# Shaping a minibinder for diphthine--ammonia ligase

A phenylalanine on a strand is the landmark of this site on bacterial diphthine--ammonia ligase, which also includes helical tyrosines and charged loops. The binder has 64 residues. All structures and outcomes here come from a computational model, so they are plausible but untested.

Target sequence: MKKKIWLSWSTGKDSAYTLYRLQSENRMAVESLLTTITTDYERVSMHSTQKKCLDLQSESLGLPIVKVEIPSKCTNEIYENQFLSALNAAKTEGIDYIAYGDLFLDDIKTYRQNLHKKVEIKPIFPLWGLETKTLARQMIDLGFEAFITCIDSKKLPKSFAGRKYDHSFIDDLPDSVDPCGENGEFHTFVYNGPIFKKTISAEVGEIVERDGFIFADVAAY

Starting binder: MLTDRELIERAERRGYDPSSEAGVALRKLEARAAGEVTPVVDPYTGRLMSVEQARRFLRDRLEE

Predicted complex (target, then binder):
């Protein structure tokens, strides 16, 4: 019998590669994506991820999305309550595991494990401990395509925002920057790869700087 | 290289807006110092902020 999985979905390359790995497993069936969204989010912050972008990813992947709604000024208690509600729903639907695309952030993994102890659903971390330089190039070689939607301006110049996540981008990275952006150096929006039924048409729009981050707006259709 | 305690002390002196990235990073690091594992959310990305992200963010901004 296959294990039923919900996959934590960040819209980015790591969660997309996690889906790829899970779909390669005979013993695993991904039933849904699980995504946190901000309900009172203002347009001024210029996030690259929008409801439309999520809907297009859901459609192209052929997977539904369970949405965890959080406010923009989210307290620890609010986050926990909202996420536990989603975990309880997963338990009611007979889901065996929640998969996360975390690579090496120990405190995040520990937090997720502690949260899951409150609900009888085990978290799994299929990418944990993989060497990120090798992983970055493997994702590109497998045909994953993504835009850089957010960068930490202290880590990367403005010119990196809105670029494609390709070998040239990896080659240009300062040595101090993780090639998968796990330390928050950058974030991505994935629009194509082996798991996608159709390429999402996506373009980079306005580049906006806010509070030490540079955002590249992504328009998808 | 500044220790977590030194980062916290300098960040507190700077008086960052609590809702800013720096203010949120300080909250994360303070919780870590108290032995807490917390779901501090980055206000701009909606993603969980790690202790290492908070450390690096503050270190980069608290230069001499």
């Amino acid at each position: 019998m296959k294990k039923k999985i919900w996959l934590s979905w960040s819209t980015g390359k790591d969660s997309a590669y996690t889906l790829y790995r899970l779909q390669s497993e005979n013993r695993m069936a991904v039933e849904s994506l699980l995504t946190t969204i901000t309900t009172d989010y203002e347009r001024v912050s210029m996030h690259s991820t929008q409801k439309k972008c999520l809907d297009l990813q859901s459609e192209s992947l052929g997977l539904p999305i369970v949405k965890v709604e959080i406010p923009s000024k989210c307290t620890n208690e609010i986050y926990e309550n909202q996420f536990l509600s989603a975990l309880n729903a997963a338990k009611t639907e007979g889901i065996d595991y929640i998969a996360y695309g975390d690579l090496f952030l120990d405190d995040i993994k520990t937090y997720r494990q502690n949260l899951h102890k409150k609900v009888e659903i085990k978290p799994i971390f299929p990418l944990w401990g993989l060497e990120t330089k090798t992983l970055a190039r493997q994702m590109i070689d497998l045909g994953f395509e993504a835009f850089i939607t957010c960068i930490d301006s202290k880590k990367l110049p403005k010119s990196f925002a809105g670029r494609k996540y390709d070998h040239s981008f990896i080659d240009d990275l300062p040595d101090s920057v993780d090639p998968c952006g796990e330390n928050g150096e950058f974030h991505t929006f994935v629009y194509n790869g082996p798991i996608f039924k159709k390429t999402i048409s996506a373009e980079v729009g306005e580049i906006v700087e806010r509070d030490g981050f540079i955002f590249a707006d992504v328009a998808a259709y | 290289m500044l220790t977590d305690r030194e980062l916290i002390e300098r960040a507190e002196r700077r008086g960052y807006d609590p809702s800013s990235e720096a203010g949120v990073a300080l909250r994360k690091l303070e919780a870590r110092a108290a032995g807490e594992v917390t779901p501090v959310v980055d206000p701009y990305t909606g993603r969980l902020m790690s202790v290492e992200q908070a450390r690096r963010f503050l270190r980069d901004r608290l230069e001499e």

Each mutant is built on and compared with the current lead, initially the starting binder. Mutations always refer to the binder.

## Tyr44→Trp

In which direction, if any, does Tyr44→Trp move binding?

Predicted binding stays about level, and the mutation is not kept. Both loop residues hydrogen-bond to target Asp211 and rest against Phe215. The larger ring trades packing against target Asp211 for Arg210, apparently an even exchange.

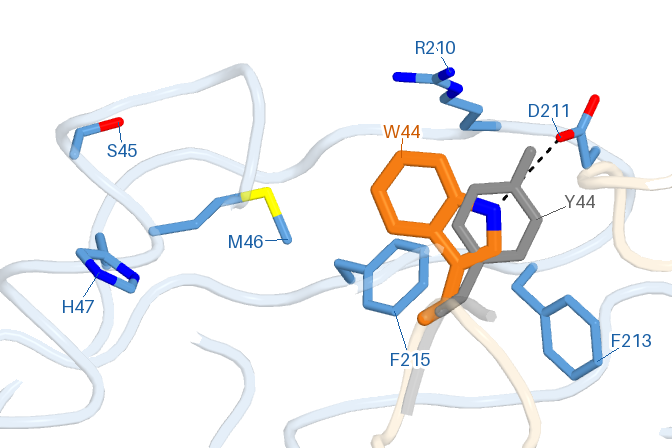
Tyr44→Trp, with the old side chain gray, the new one orange and target residues, including Arg210, Asp211 and Phe215, blue. Only one of the repeated predictions is pictured each time, with dashes for its possible hydrogen bonds; the description keeps to bonds found in a majority of the models.

## Leu48→Ala and Phe57→Tyr

How does binding shift, if at all, with Leu48→Ala and Phe57→Tyr?

It shifts sharply downward in the prediction, and both are dropped. In the current lead, loop residue Leu48 nestles among target Tyr79, Ile108 and Tyr111, while binder Phe57, in helix 3, meets target Phe213. The mutant cannot be placed reliably. Alanine may leave a hydrophobic gap, but neither mutation is tested alone.

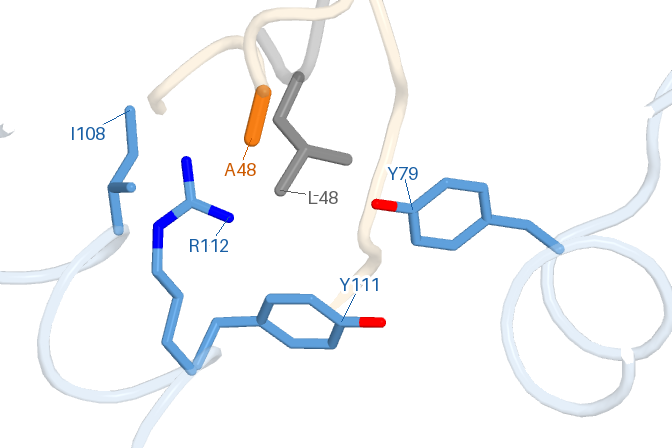
Leu48→Ala beside target Tyr79, Ile108 and Tyr111.

## Arg61→Phe

Would Arg61→Phe make binding worse or better?

Far worse, the model predicts, so arginine stays. From helix 3, it forms a salt bridge with target Asp152 and leans on Lys154. Phenylalanine cannot make polar side-chain bonds, which may be why no dependable complex emerges.

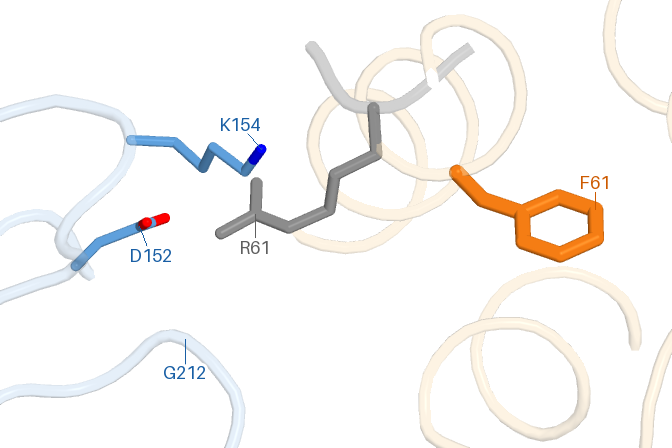
Arg61→Phe beside target Asp152, Lys154 and Gly212.

## Pro39→Leu and Leu48→Ala

True or false: Pro39→Leu with Leu48→Ala weakens binding?

True, predicted binding is much weaker, and the pair is discarded. Both original loop residues touch target Tyr79 and Tyr111, and the proline also meets Asn76. The mutant's placement is uncertain. This second loss involving Leu48→Ala casts suspicion on alanine, though removing proline's rigid ring could also matter.

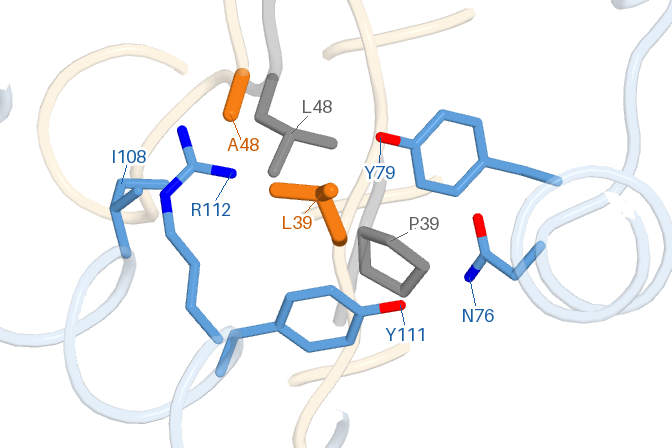
Pro39→Leu and Leu48→Ala beside target Asn76, Tyr79, Ile108 and Tyr111.

## Arg27→Ala, Pro39→Val, Arg56→Gln and Glu63→Pro

Which way does binding go with these four mutations?

Modelled binding deteriorates greatly, and none is kept. In the current lead, Arg27 in helix 2 grazes target Cys74 and Asn76, and binder Pro39 sits against the target tyrosines. In helix 3, Arg56 pairs with target Glu185, while binder Glu63 has no lasting partner. No convincing complex is found. Lost packing, a lost charge pair or a helix strained by proline could each contribute.

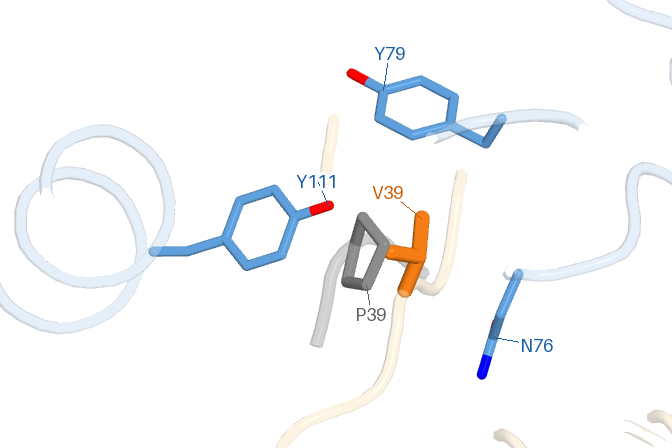
Pro39→Val beside target Asn76, Tyr79 and Tyr111.

## Ser50→Met

Does binding shift with Ser50→Met?

It is predicted to fall steeply, so serine remains. This small loop residue fits against target Leu105 and Ile108. Methionine suits such neighbours chemically, yet the mutant has no trustworthy placement, suggesting too little room.

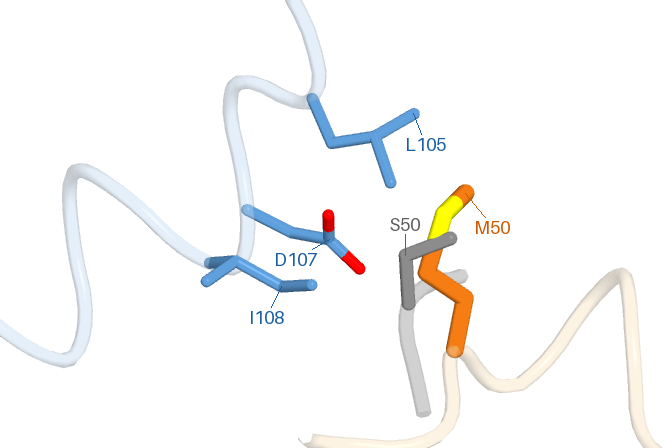
Ser50→Met beside target Leu105, Asp107 and Ile108.

## Glu21→Asp

Would the binder fare better or worse with Glu21→Asp?

Much worse, by prediction, and the current lead stands. Glutamate in helix 2 lies against target Phe213. Aspartate keeps the charge but is one methylene shorter and may offer the ring less nonpolar surface, though its contacts cannot be established.

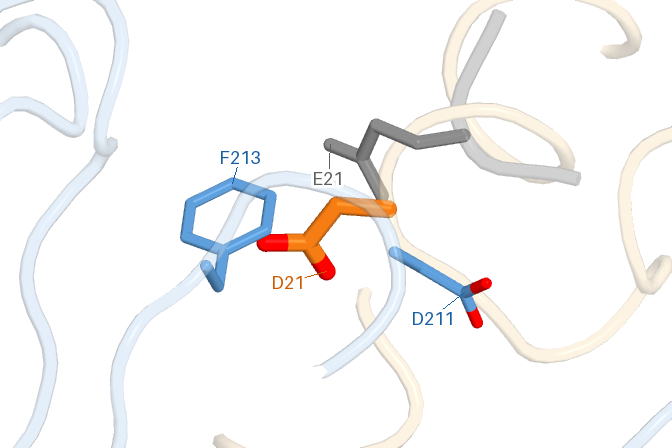
Glu21→Asp beside target Asp211 and Phe213.

## Pro43→Leu, Arg56→Tyr, Arg61→Lys and Glu63→Arg

True or false: these four mutations make a weaker binder?

True, computed binding is far weaker, and all are rejected. Loop position 43 still only brushes the target, and position 63 remains unengaged. Binder Tyr56 contacts target Lys154 and Lys155, giving up arginine's salt bridge to Glu185. Binder Lys61 pairs with target Asp211 instead of Asp152.

Elsewhere, binder Thr45 gains target His187, but binder Val41 and Asp60 lose target Cys74 and Lys155, respectively. The rearranged charge pairs may be costly, though no single mutation can be blamed.

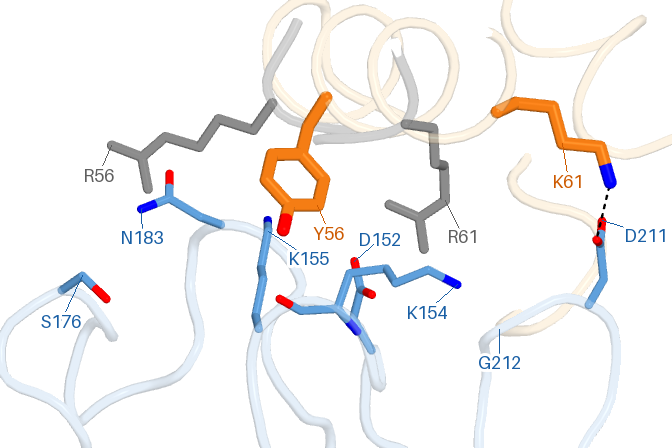
Arg56→Tyr and Arg61→Lys beside target Asp152, Lys154, Lys155 and Asp211.

## Tyr44→Arg and Val51→Ala

What direction does binding take with Tyr44→Arg and Val51→Ala?

Predicted binding deteriorates severely, and the pair is set aside. Binder Tyr44 hydrogen-bonds to target Asp211, while binder Val51, in helix 3, holds target Asp107 through packing and a backbone hydrogen bond. Alanine could keep that bond but offers less surface. The mutant's arrangement is unresolved, and either mutation could be responsible.

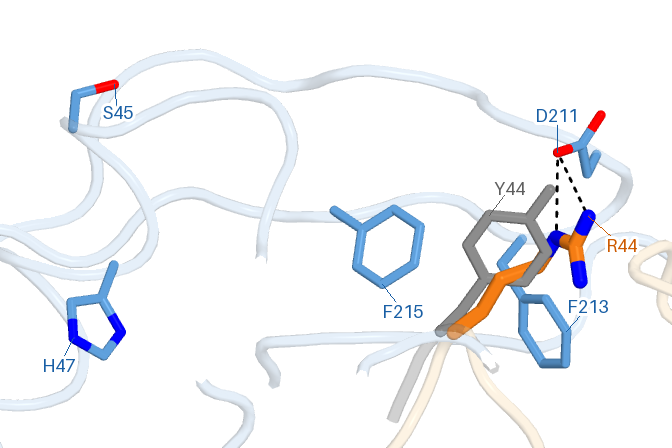
Tyr44→Arg beside target Asp211, Phe213 and Phe215.

## Arg27→Leu and Met49→Tyr

How, if at all, do Arg27→Leu and Met49→Tyr shift binding?

Far downward, according to the model, so neither is retained. Binder Arg27 only skims target Cys74 and Asn76, as the binder's loop residue Met49 does target Asp107 and Ile108. Such faint contacts do not explain why the mutant lacks a reliable fit.

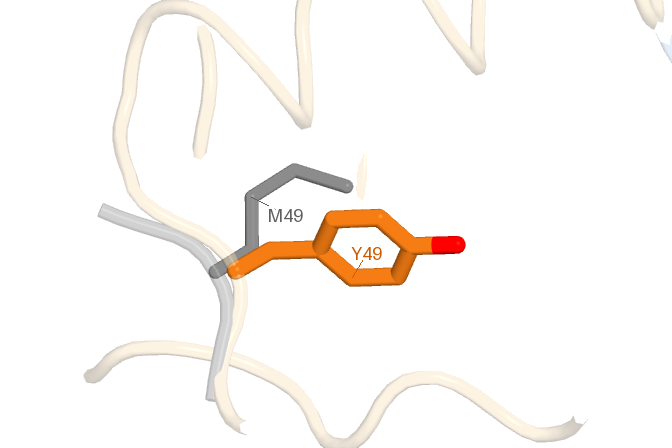
Met49→Tyr, with no target residue near enough to draw.

## Asp42→His

Would Asp42→His leave binding worse or better?

Better, in the prediction, and this mutant becomes the current lead. The loop aspartate has no consistent target contact, whereas histidine reaches target Phe213. A largely neutral ring plausibly suits that aromatic surface better than a carboxylate does.

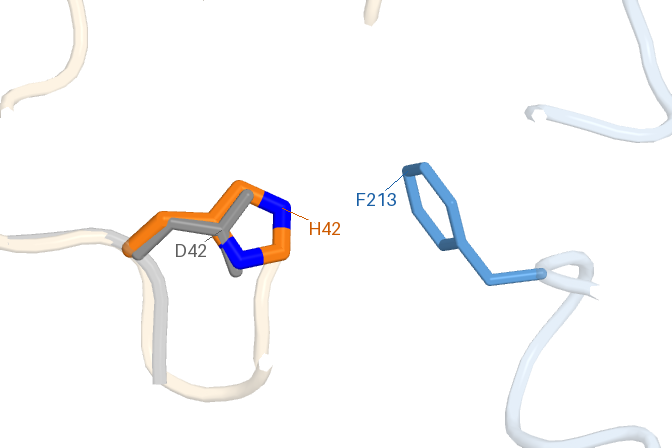
Asp42→His beside target Phe213.

## Val41→Ile

True or false: Val41→Ile weakens binding?

True, it is expected to be much weaker, so valine stays. Both loop residues touch target Cys74 and Tyr79. However, binder Arg27 loses the hydrogen bond it makes to target Asn76 in the current lead, while a like-charge approach between binder Asp60 and target Asp152 also disappears. The extra carbon may nudge a snug interface out of alignment.

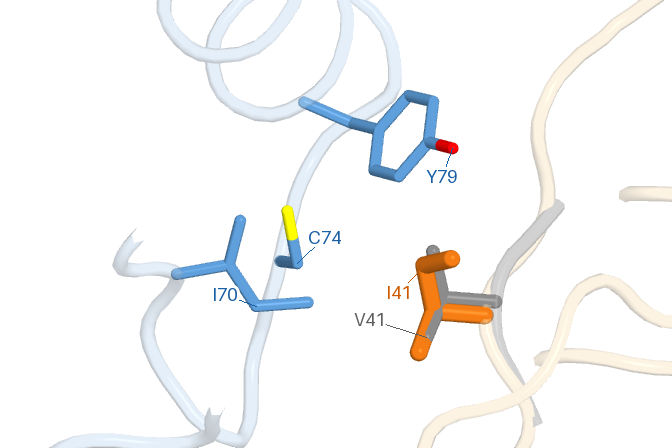
Val41→Ile beside target Ile70, Cys74 and Tyr79.

## Asp60→Glu

What shift, if any, follows Asp60→Glu?

Modelled binding drops a long way, and aspartate is retained. Either acid in helix 3 pairs with target Lys155 and sits near the like-charged Asp152. Binder Leu48 regains target Tyr111, but binder Gln53 loses its hydrogen bond to the target's Glu182 backbone, and binder Arg61 its salt bridge to target Asp152. The added length may displace these polar neighbours.

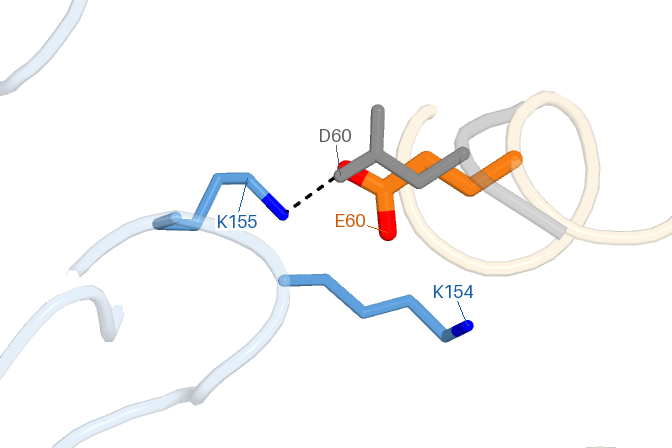
Asp60→Glu beside target Lys154 and Lys155.

## Tyr44→Arg and Gln53→Tyr

In which direction do Tyr44→Arg and Gln53→Tyr take binding?

Predicted binding improves, making this the current lead. Binder Arg44 forms a salt bridge with target Asp211, keeps the Phe215 contact and hydrogen-bonds through its backbone to target Tyr41. In helix 3, Tyr53 meets target Gly184 instead of Glu182 and Asn183, while binder His42 loses target Phe213.

The charge pair may help, although neither mutation is isolated. Arginine's earlier poor showing may reflect its pairing with Val51→Ala or the absence of binder His42.

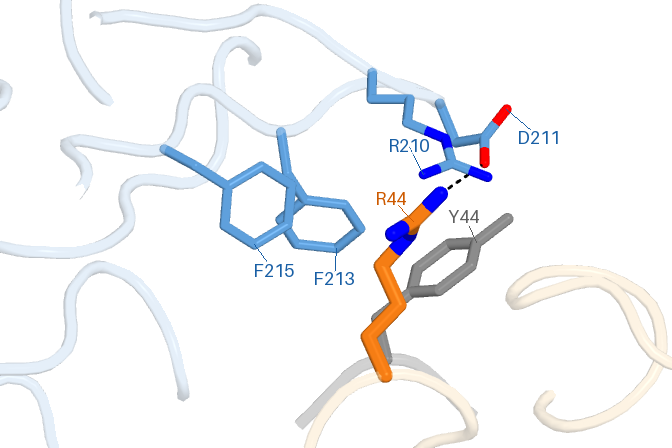
Tyr44→Arg beside target Arg210, Asp211, Phe213 and Phe215.

## Glu21→Val, Arg47→Tyr, Tyr53→Gln and Phe57→Tyr

True or false: together, these four mutations weaken binding?

False, predicted binding strengthens, and all are kept. Binder Val21 lies against target Phe213 and Asp211, adding a backbone hydrogen bond to the latter. Removing an acid near that aspartate may help. The binder's loop residue Tyr47 preserves a hydrogen bond to the target's Ser10 backbone and rests against Ser10 and His187, though arginine's hydrogen bond to His187 goes. Binder Gln53 recovers target Glu182 and Asn183, and binder Tyr57 keeps target Phe213.

Elsewhere, binder His42 regains target Phe213, binder Thr45 meets target Phe215, and binder Arg61 leaves target Lys154 and hydrogen-bonds to the Asp211 backbone. Credit belongs to the combination.

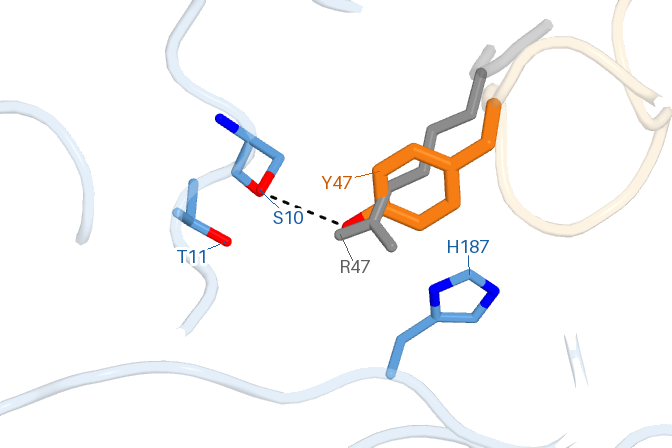
Arg47→Tyr beside target Ser10, Thr11 and His187.

## What this target wants

The best design carries Glu21→Val, Asp42→His, Tyr44→Arg, Arg47→Tyr and Phe57→Tyr. Its interface is confidently modelled, and its predicted binding is far better than the starting binder's.

Final binder: MLTDRELIERAERRGYDPSSVAGVALRKLEARAAGEVTPVVHPRTGYLMSVEQARRYLRDRLEE

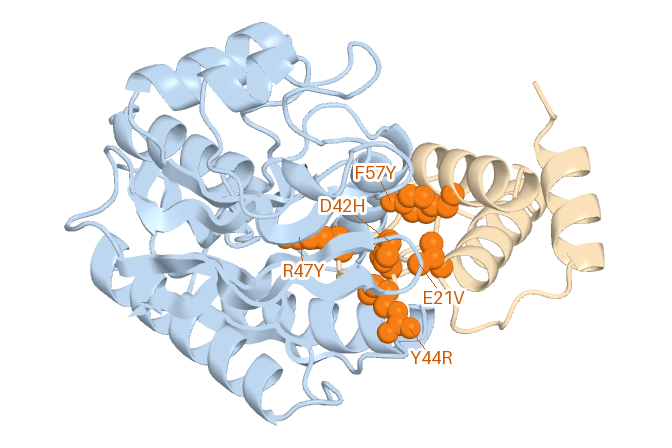
The final complex, with the target pale blue, the binder pale orange and side chains differing from the start as orange spheres.

The predictions favor surrounding target Phe213 with nonpolar or ring-bearing side chains, here binder Val21, His42 and Tyr57. Nearby, binder Arg44 and Thr45 cover target Phe215, although the arginine's salt bridge is absent from the final model. Target Asp211 instead takes hydrogen bonds from binder Val21 and Arg61.

Against target Tyr79, Ile108, Tyr111 and their neighbours, the predictions favor the binder's original close fit: rigid Pro39, hydrophobic Val41 and Leu48, and small Ser50. Polar links complete the interface, with binder Lys28 and the Val51 backbone holding target Asp107, binder Tyr47 and Gln53 bonding to the target backbone, and binder Asp60 pairing with target Lys155.

In the binder, the predictions argue against extra bulk at positions 41 and 50, aspartate at 21, glutamate at 60, phenylalanine at 61 and, less certainly, alanine at 48. Even a one-carbon change can carry a large predicted cost.